# Fitting an antibody to a HEPN domain protein

Let's begin with a glutamate. It sits in a helix of our target, a HEPN domain-containing protein from Morganellaceae, where loops from both chains of an antibody Fv converge. Every structure and binding outcome here comes from computation, with nothing measured at the bench.

Here is the target: MADFYLQLRTNSMTLKNLETHEEYTAEGEFSSSRLIIGDFYVAQSLLVQLIDAMKLNVRLPLTTHHRIVIQALEKNEGGLSPVEVRLLEEITVAAFNHKLKKVIVSHDELPMPQRQAEELLENN

And here is the starting antibody: VH: EVQLVQSGAEVKKPGESLKISCKGSGYTFSIIFLGWVRQMPGKGLEWMGIIQPISGGTRYSPSFQGQVTISADKSITTAYLQWSSLKASDTAMYYCARGEPYLYFEYWGQGTLVTVSS VL: DIVMTQTPLSSPVTLGQPASISCRSSQSLQFLPNRYKLSWLQQRPGQPPRLLIYDSYNRASGVPDRFSGSGAGTDFTLKISRVEAEDVGVYYCMQSLFLTKTFGGGTKVEIK

Predicted complex (target, then binder):
């Protein structure tokens, strides 16, 4: 089990492993003019690429389940709507091949230090 | 209030084309998913496919891939289901449904009866 | 594709008595721990489908509390605690774990 932090910016996503400090960024046209996730398929595909780059082997029949905090750092004015939160959860759970036991979507506008991200995962 | 209003019943002959519509109101069309469901006379429900209007992205059931075209006009709140050449086996009730991508379809249209006969 | 199998095919029930409908999926519908992407739909005669239950146990808006859903993994149940005349119709389970949905074959509830 490992803890992850996914940061979304306009057409860019960064996946960080909070234990190893490994991180990868991918870019693709997944945002729209108003929404951080406009193209669901591009967003999901990019996250799969980041997971594969980390060699997490989520497709193997393992019982290991991870935890993740997700944060939209752009296009989040006034907070994310419930539909946007569910969309982020669904993209992320699908990309991890359902190998997640906790998913937290943060509404904060600023990037979190690692300790704050870990506290969200522990306390929720 | 969210409403989905479908175009009226159609009577067609085999080989004819057809485009039926589903017009939504009471929500932002571009941030949701719309699905199409077939129900043949006396039979159960069959999922045909889904579209995300803002991207134009579609996903079809394997049984319907290449058989129909799902599209949307994101400048208006309308999704479409389209056949290039109807068959008698396309005789069915067709429903549109709106919902969240992987969860469920909370809102359903009234249905469009399509009858294809010689 | 995930195959959804419903039983029974028909459930004749005396007014005021309970009804129970089962749905089994060919693979787990687990989205997250304790969250399963299984919905129940009701189709009254001559009407479009109506969402009753989502995520295995959550009642949709306006659904009476005599309807309840339960289950986990691959086995799910819809219960009607006291069947009323307006509950006549066909009930479908639907998986929504993936963008490609699949329905169960339906269970007809009727008054005997």
């Amino acid at each position: 089990m490992a803890d992850f932090y996914l940061q979304l910016r306009t057409n860019s996503m960064t996946l960080k492993n909070l234990e190893t400090h490994e991180e990868y960024t991918a870019e693709g046209e997944f945002s729209s003019s108003r929404l951080i996730i406009g193209d669901f398929y591009v967003a999901q595909s990019l996250l799969v690429q980041l997971i594969d780059a980390m060699k997490l082997n989520v497709r193997l029949p393992l019982t290991t389940h991870h935890r993740i905090v997700i944060q939209a750092l752009e296009k989040n004015e006034g907070g994310l709507s419930p539909v946007e939160v569910r969309l982020l959860e669904e993209i992320t759970v699908a990309a991890f091949n359902h190998k997640l036991k906790k998913v937290i979507v943060s509404h904060d506008e600023l990037p979190m230090p690692q300790r704050q991200a870990e506290e969200l995962l522990e306390n929720n | 209030e969210v409403q989905l209003v479908q175009s009226g019943a159609e009577v067609k002959k085999p080989g004819e084309s057809l485009k039926i519509s589903c017009k939504g109101s009471g929500y932002t069309f571009s941030i949701i998913f719309l699905g199409w469901v077939r129900q043949m006379p006396g039979k159960g429900l069959e999922w045909m496919g889904i579209i995300q209007p803002i991207s134009g992205g579609t996903r079809y059931s394997p049984s319907f891939q290449g058989q129909v075209t799902i599209s949307a006009d994101k400048s208006i709140t309308t999704a479409y289901l389209q056949w290039s050449s109807l068959k008698a086996s396309d005789t069915a009730m067709y429903y549109c449904a709106r919902g969240e991508p992987y969860l469920y379809f909370e809102y359903w249209g009234q249905g469009t009866l399509v009858t294809v006969s010689s | 594709d995930i195959v959804m199998t419903q039983t029974p095919l028909s459930s004749p029930v005396t007014l005021g008595q309970p009804a129970s409908i089962s749905c089994r999926s060919s693979q787990s519908l687990q989205f997250l721990p304790n969250r399963y992407k299984l919905s129940w739909l009701q189709q009254r005669p001559g009407q479009p489908p109506r969402l009753l239950i989502y995520d295995s146990y959550n009642r949709a808006s306006g659904v009476p509390d005599r309807f309840s859903g339960s289950g986990a993994g691959t086995d799910f149940t819809l219960k009607i605690s006291r069947v009323e005349a307006e509950d006549v119709g066909v009930y479908y389970c639907m998986q929504s774990l993936f963008l490609t949905k699949t329905f169960g074959g339906g269970t007809k509830v009727e008054i005997k």

Numbering runs sequentially along each chain, and antibody residues are labelled heavy-chain or light-chain. Our glutamate is target Glu90, in a helical stretch running from Val83 to Ala94. The antibody also meets a second target segment, from Gly38 to Tyr41. Each trial makes one swap in the incumbent, the best design so far.

## Trial 1: Heavy-chain G57I

Heavy-chain Gly57, in CDR-H2, just grazes target Tyr41, and we swap it for isoleucine. The variant underperforms in silico, so the starting design stays. No reliable pose emerges, but perhaps a branched side chain needs more room than this spot offers.

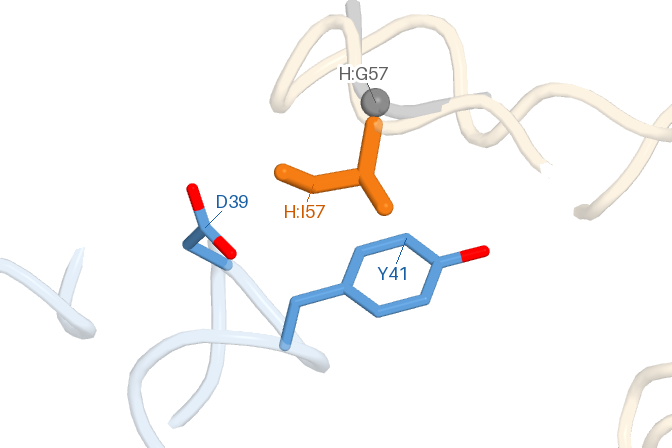
Heavy-chain G57I is overlaid on the earlier pose near target Asp39 and Tyr41, with the old residue gray, the new one orange and the target's residues blue. The close-ups each come from a single predicted structure, whose polar contacts are dashed; a bond that most other predictions lack is treated as absent in the text.

## Trial 2: Heavy-chain S55F

In the same loop, heavy-chain Ser55 rests against target Asp39. With phenylalanine here, the design is expected to be a stronger binder, and it becomes the incumbent. The ring keeps the Asp39 contact and also covers target Gly38. Glycine leaves its backbone accessible, so a flat ring plausibly buries surface that serine cannot reach.

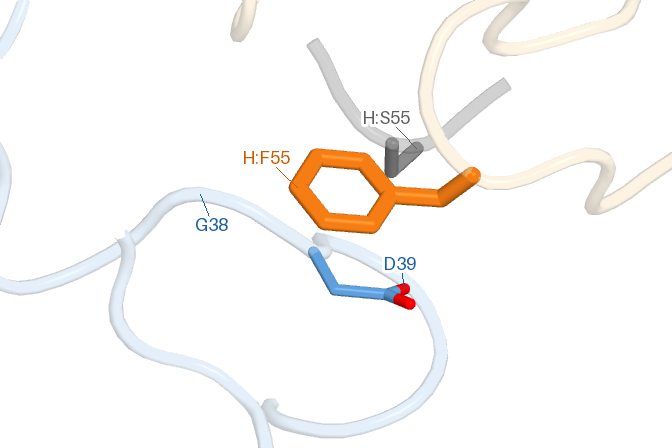
Heavy-chain S55F is shown with target Gly38 and Asp39.

## Trial 3: Heavy-chain G57Y

Now we put tyrosine in place of heavy-chain Gly57, which still brushes target Tyr41. Predicted binding is far weaker, and the incumbent holds. You might imagine the two rings stacking, but the complex has no dependable pose. The loop may be unable to accommodate the bulk.

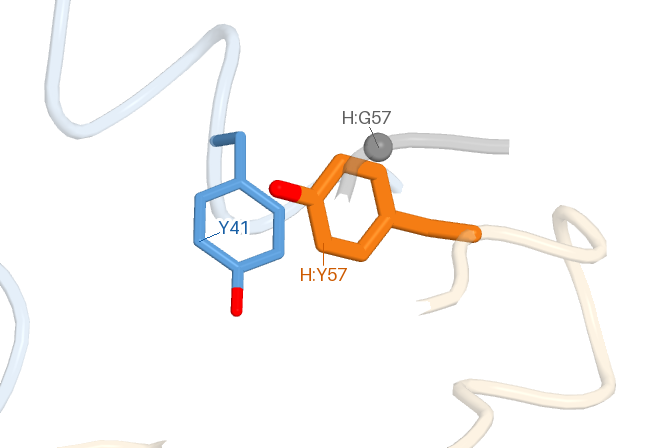
Heavy-chain G57Y appears beside target Tyr41.

## Trial 4: Heavy-chain P101D

Over in CDR-H3, heavy-chain Pro101 lies against target Arg86. What happens with aspartate? It underperforms badly in silico, and we keep proline. The pose is too uncertain to read. Although arginine offers an opposite charge, the neighbourhood includes target Val83 and Leu87, and stripping water from a carboxylate among such nonpolar residues is probably costly.

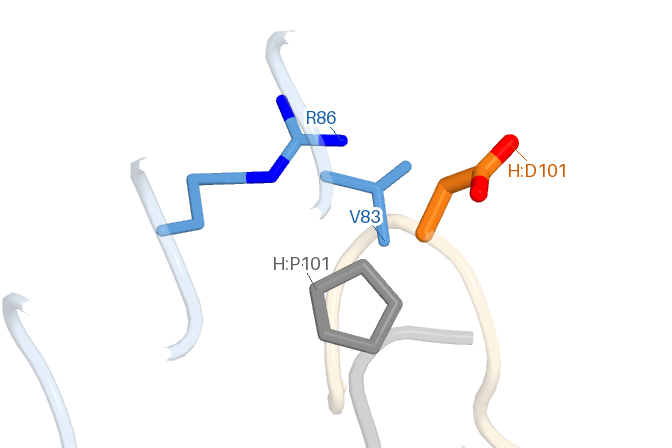
Heavy-chain P101D is laid onto the earlier pose near target Val83 and Arg86.

## Trial 5: Light-chain K37A

Back to our glutamate: light-chain Lys37, in CDR-L1, forms a salt bridge with target Glu90. Trimming it to alanine gives what is expected to be a much weaker binder, which we set aside.

Alanine makes no lasting contact, and light-chain Leu32 loses touch with target Leu100. A salt bridge appears between light-chain Asp55 and target Arg86, but it apparently cannot make up for losing the charge pair at Glu90.

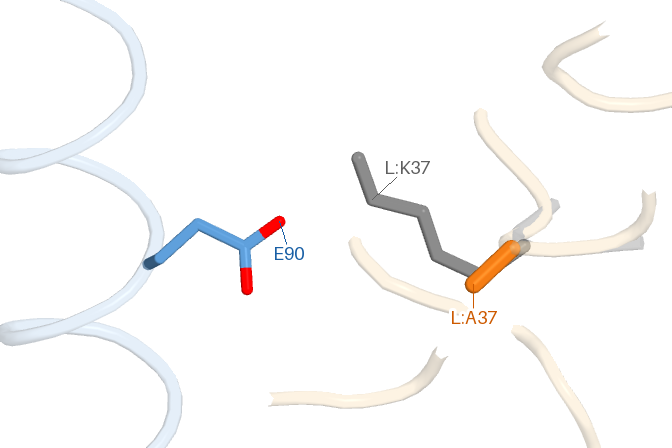
Light-chain K37A is shown with target Glu90.

## Trial 6: Heavy-chain G57V

Next, valine replaces heavy-chain Gly57 at the fringe of target Tyr41. In silico, this variant falls far behind the incumbent and is dropped. It yields no trustworthy pose. Like isoleucine, valine branches close to the backbone, so it could crowd its neighbours or restrict the loop's shape.

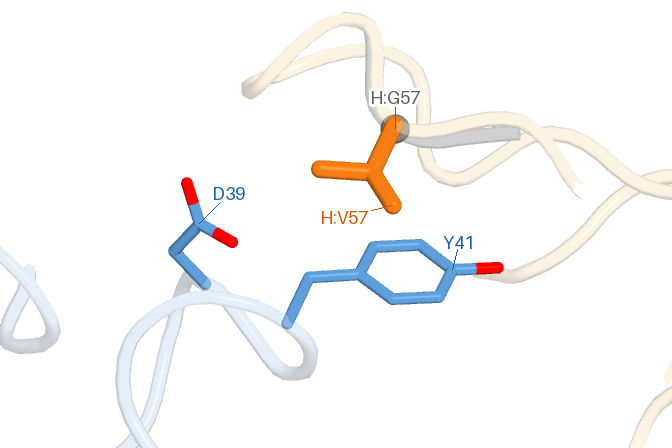
Heavy-chain G57V is superimposed on the earlier pose beside target Asp39 and Tyr41.

## Trial 7: Heavy-chain Q52W

Heavy-chain Gln52, in CDR-H2, hydrogen-bonds to the backbone of target Gly38 and Phe40. We swap in tryptophan. The result is expected to bind far more weakly, so glutamine stays.

The variant cannot be placed with confidence, which leaves us reasoning from chemistry. Glutamine's amide both donates and accepts hydrogen bonds. Tryptophan's ring nitrogen only donates, and its large indole probably fits poorly against this stretch of backbone.

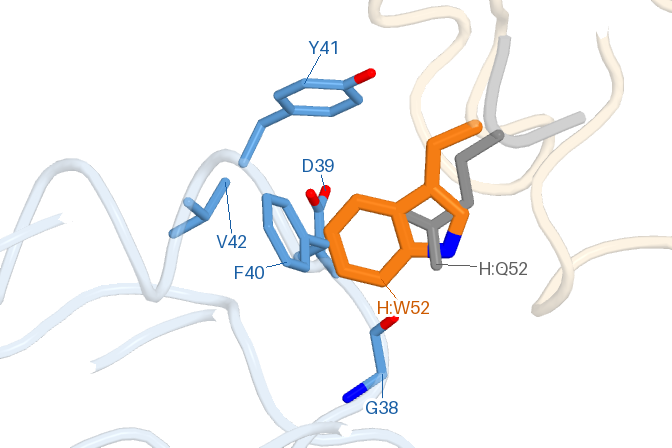
Heavy-chain Q52W is overlaid on the earlier pose with target Gly38, Asp39, Phe40, Tyr41 and Val42.

## Trial 8: Heavy-chain G57A

Alanine adds a single methyl group to heavy-chain Gly57, where it skims target Tyr41. The variant underperforms by a wide margin in silico, and glycine remains. Again there is no reliable pose. With small, branched and aromatic replacements all losing, I infer that this position either has no room for a side chain or needs backbone angles that glycine adopts most easily.

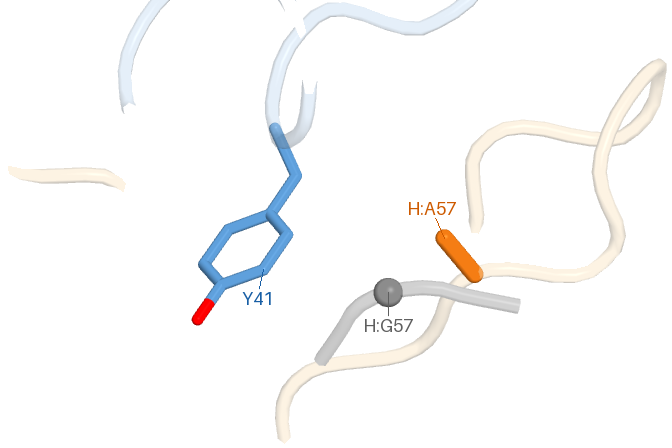
Heavy-chain G57A is shown next to target Tyr41.

## Trial 9: Heavy-chain T58G

Next door, heavy-chain Thr58 also has only a glancing contact with target Tyr41, and we swap it for glycine. The two designs come out about level in silico, so the incumbent keeps its place. Glycine has no consistent contact with the target, suggesting that the threonine side chain contributes little.

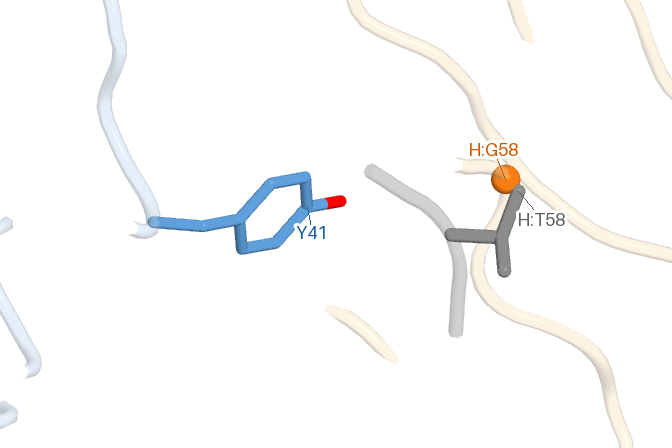
Heavy-chain T58G appears with target Tyr41.

## Trial 10: Light-chain R35H

Light-chain Arg35, in CDR-L1, makes a salt bridge with target Glu89. With histidine instead, we get a design expected to be a far weaker binder, and we retain arginine. No convincing pose comes back. Histidine is shorter and mostly uncharged at neutral pH, so it likely cannot sustain the bridge.

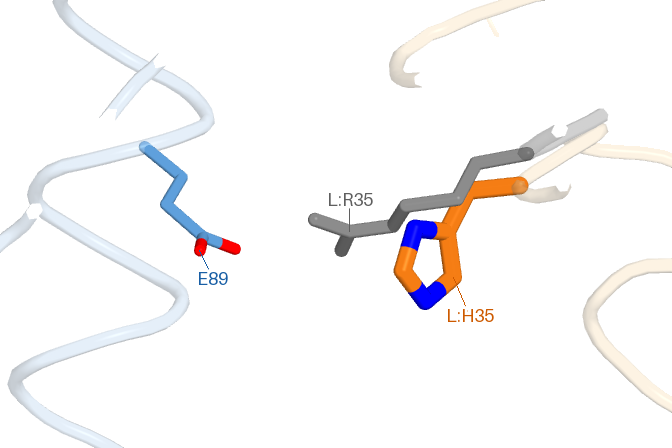
Light-chain R35H is laid onto the earlier pose beside target Glu89.

## Trial 11: Light-chain R35N

Suppose light-chain Arg35, the partner of target Glu89, becomes asparagine. This swap underperforms heavily in silico and is also discarded. Its pose is unresolved. Asparagine can donate hydrogen bonds, as histidine can, so the two results suggest that polarity is insufficient here without arginine's charge, its reach, or both.

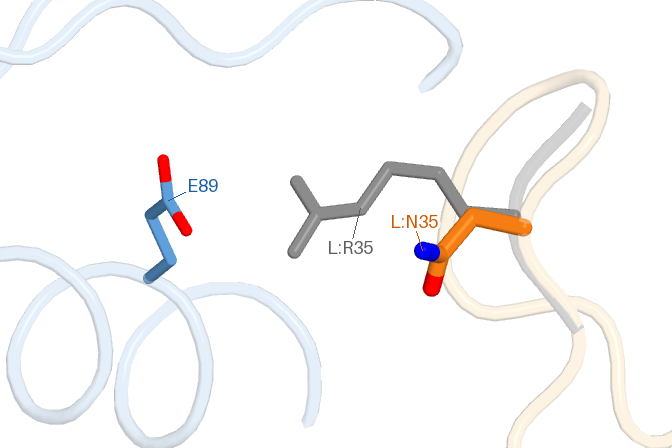
Light-chain R35N is shown with target Glu89.

## Trial 12: Light-chain F31R

Light-chain Phe31, also in CDR-L1, lies across target Glu89, Glu90 and Val93. We swap it for arginine. Predicted binding drops steeply, and the incumbent stands.

We have no firm pose to inspect. A positive charge near glutamates sounds attractive, but their carbon stems and the valine also offer a nonpolar surface, which a phenyl ring probably covers better.

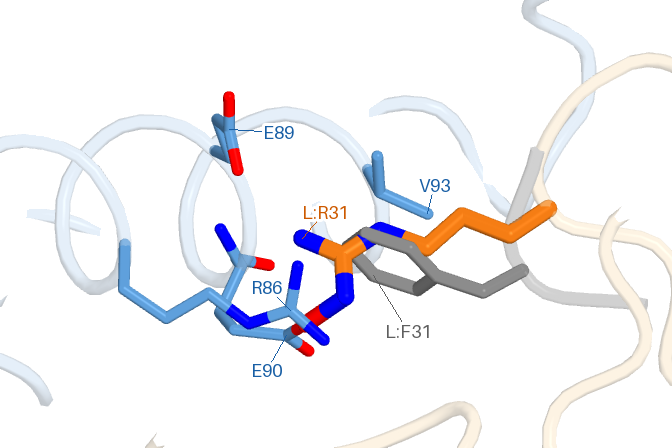
Light-chain F31R appears among target Arg86, Glu89, Glu90 and Val93.

## Trial 13: Light-chain L99Q

In CDR-L3, light-chain Leu99 nestles against target Phe40 and Tyr41, and we replace it with glutamine. This variant outperforms the incumbent in silico and takes over.

Glutamine only brushes Tyr41, and heavy-chain Ile31 loses its contact with target Val83. These contacts don't explain the gain.

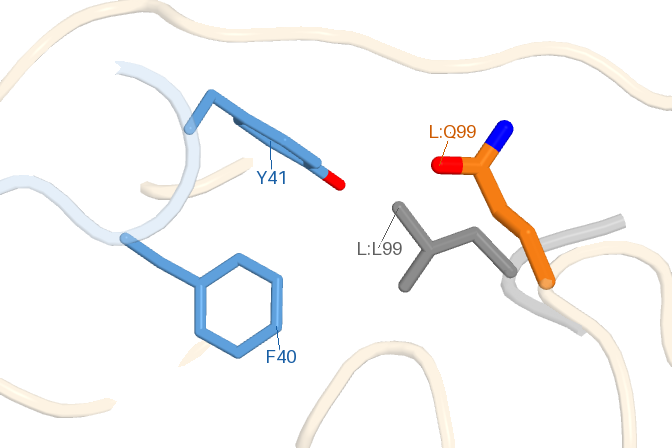
Light-chain L99Q is shown with target Phe40 and Tyr41.

## Trial 14: Heavy-chain P101L

In the current incumbent, heavy-chain Pro101 touches target Phe40. We try leucine. The design is expected to be a stronger binder, and we carry the swap forward.

Leucine settles against target Val83, while light-chain Asp55 gains a salt bridge with target Arg86. Set beside the aspartate result, this suggests a preference for nonpolar side chains here. Releasing proline's backbone constraint may also help the loop adjust.

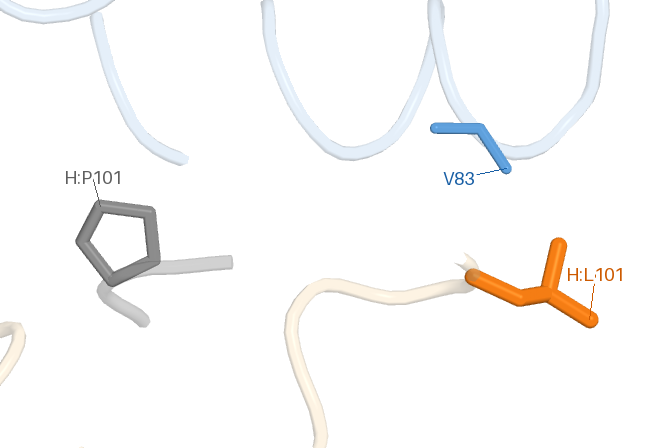
Heavy-chain P101L is shown near target Val83, with the old binder laid onto the new pose.

## Trial 15: Light-chain F31H

Histidine now replaces light-chain Phe31 on target Glu89, Glu90 and Val93. In silico the variant underperforms severely, so phenylalanine stays.

Histidine hydrogen-bonds to Glu89 and still touches Glu90 and Val93. Elsewhere, heavy-chain Leu101 shifts from target Val83 to Leu87, and light-chain Gln99 loses a contact it has in the incumbent with target Phe40. Light-chain Leu32 reaches target Glu89, and light-chain Leu97 gains a backbone hydrogen bond to target His98. The added bonds apparently fail to compensate, and, as with arginine, the likely cost is giving up a hydrophobic ring.

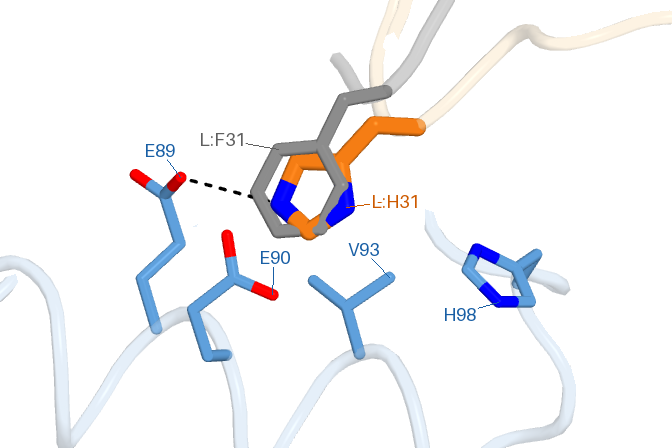
Light-chain F31H appears with target Glu89, Glu90, Val93 and His98.

## What this target wants

The best design carries heavy-chain S55F and P101L with light-chain L99Q. Its modelled interface is confident, and it is expected to be a much stronger binder than the start.

Here is its sequence: VH: EVQLVQSGAEVKKPGESLKISCKGSGYTFSIIFLGWVRQMPGKGLEWMGIIQPIFGGTRYSPSFQGQVTISADKSITTAYLQWSSLKASDTAMYYCARGELYLYFEYWGQGTLVTVSS VL: DIVMTQTPLSSPVTLGQPASISCRSSQSLQFLPNRYKLSWLQQRPGQPPRLLIYDSYNRASGVPDRFSGSGAGTDFTLKISRVEAEDVGVYYCMQSLFQTKTFGGGTKVEIK

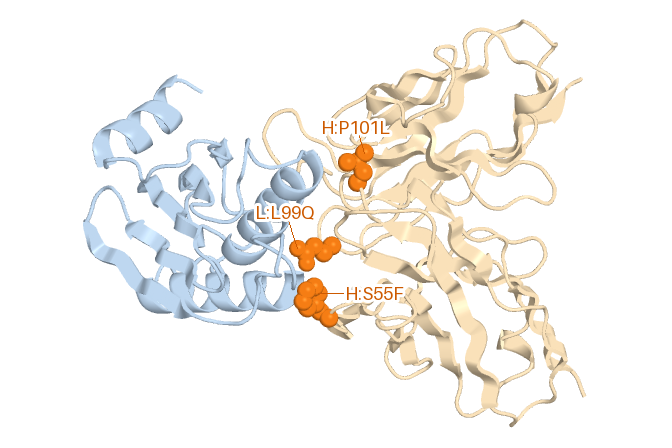
The final complex has the target in pale blue and the binder in pale orange, with side chains that differ from the start as orange spheres.

Along the target's helical stretch, the predictions favor long, positive side chains beside hydrophobic ones. Light-chain Arg35 and Lys37 pair with target Glu89 and Glu90, light-chain Phe31 covers those glutamates and Val93, and heavy-chain Leu101 meets target Val83. Light-chain Asp55 pairs with target Arg86, though no swap tests it directly.

At the other segment, they favor an amide at heavy-chain 52 for the backbone of target Gly38 and Phe40, a phenyl ring at heavy-chain 55, and glycine at heavy-chain 57. Glutamine is preferred to leucine at light-chain 99. In the final model it touches target Phe40 and hydrogen-bonds to target Gln44 and the Glu90 backbone, although those bonds are not seen when the swap is first made.

The predictions tolerate losing the side chain at heavy-chain 58. They argue against adding one at heavy-chain 57, putting a bulky ring at heavy-chain 52 or an acid at heavy-chain 101, making light-chain 31 polar, or taking the positive partner away from target Glu89 or Glu90.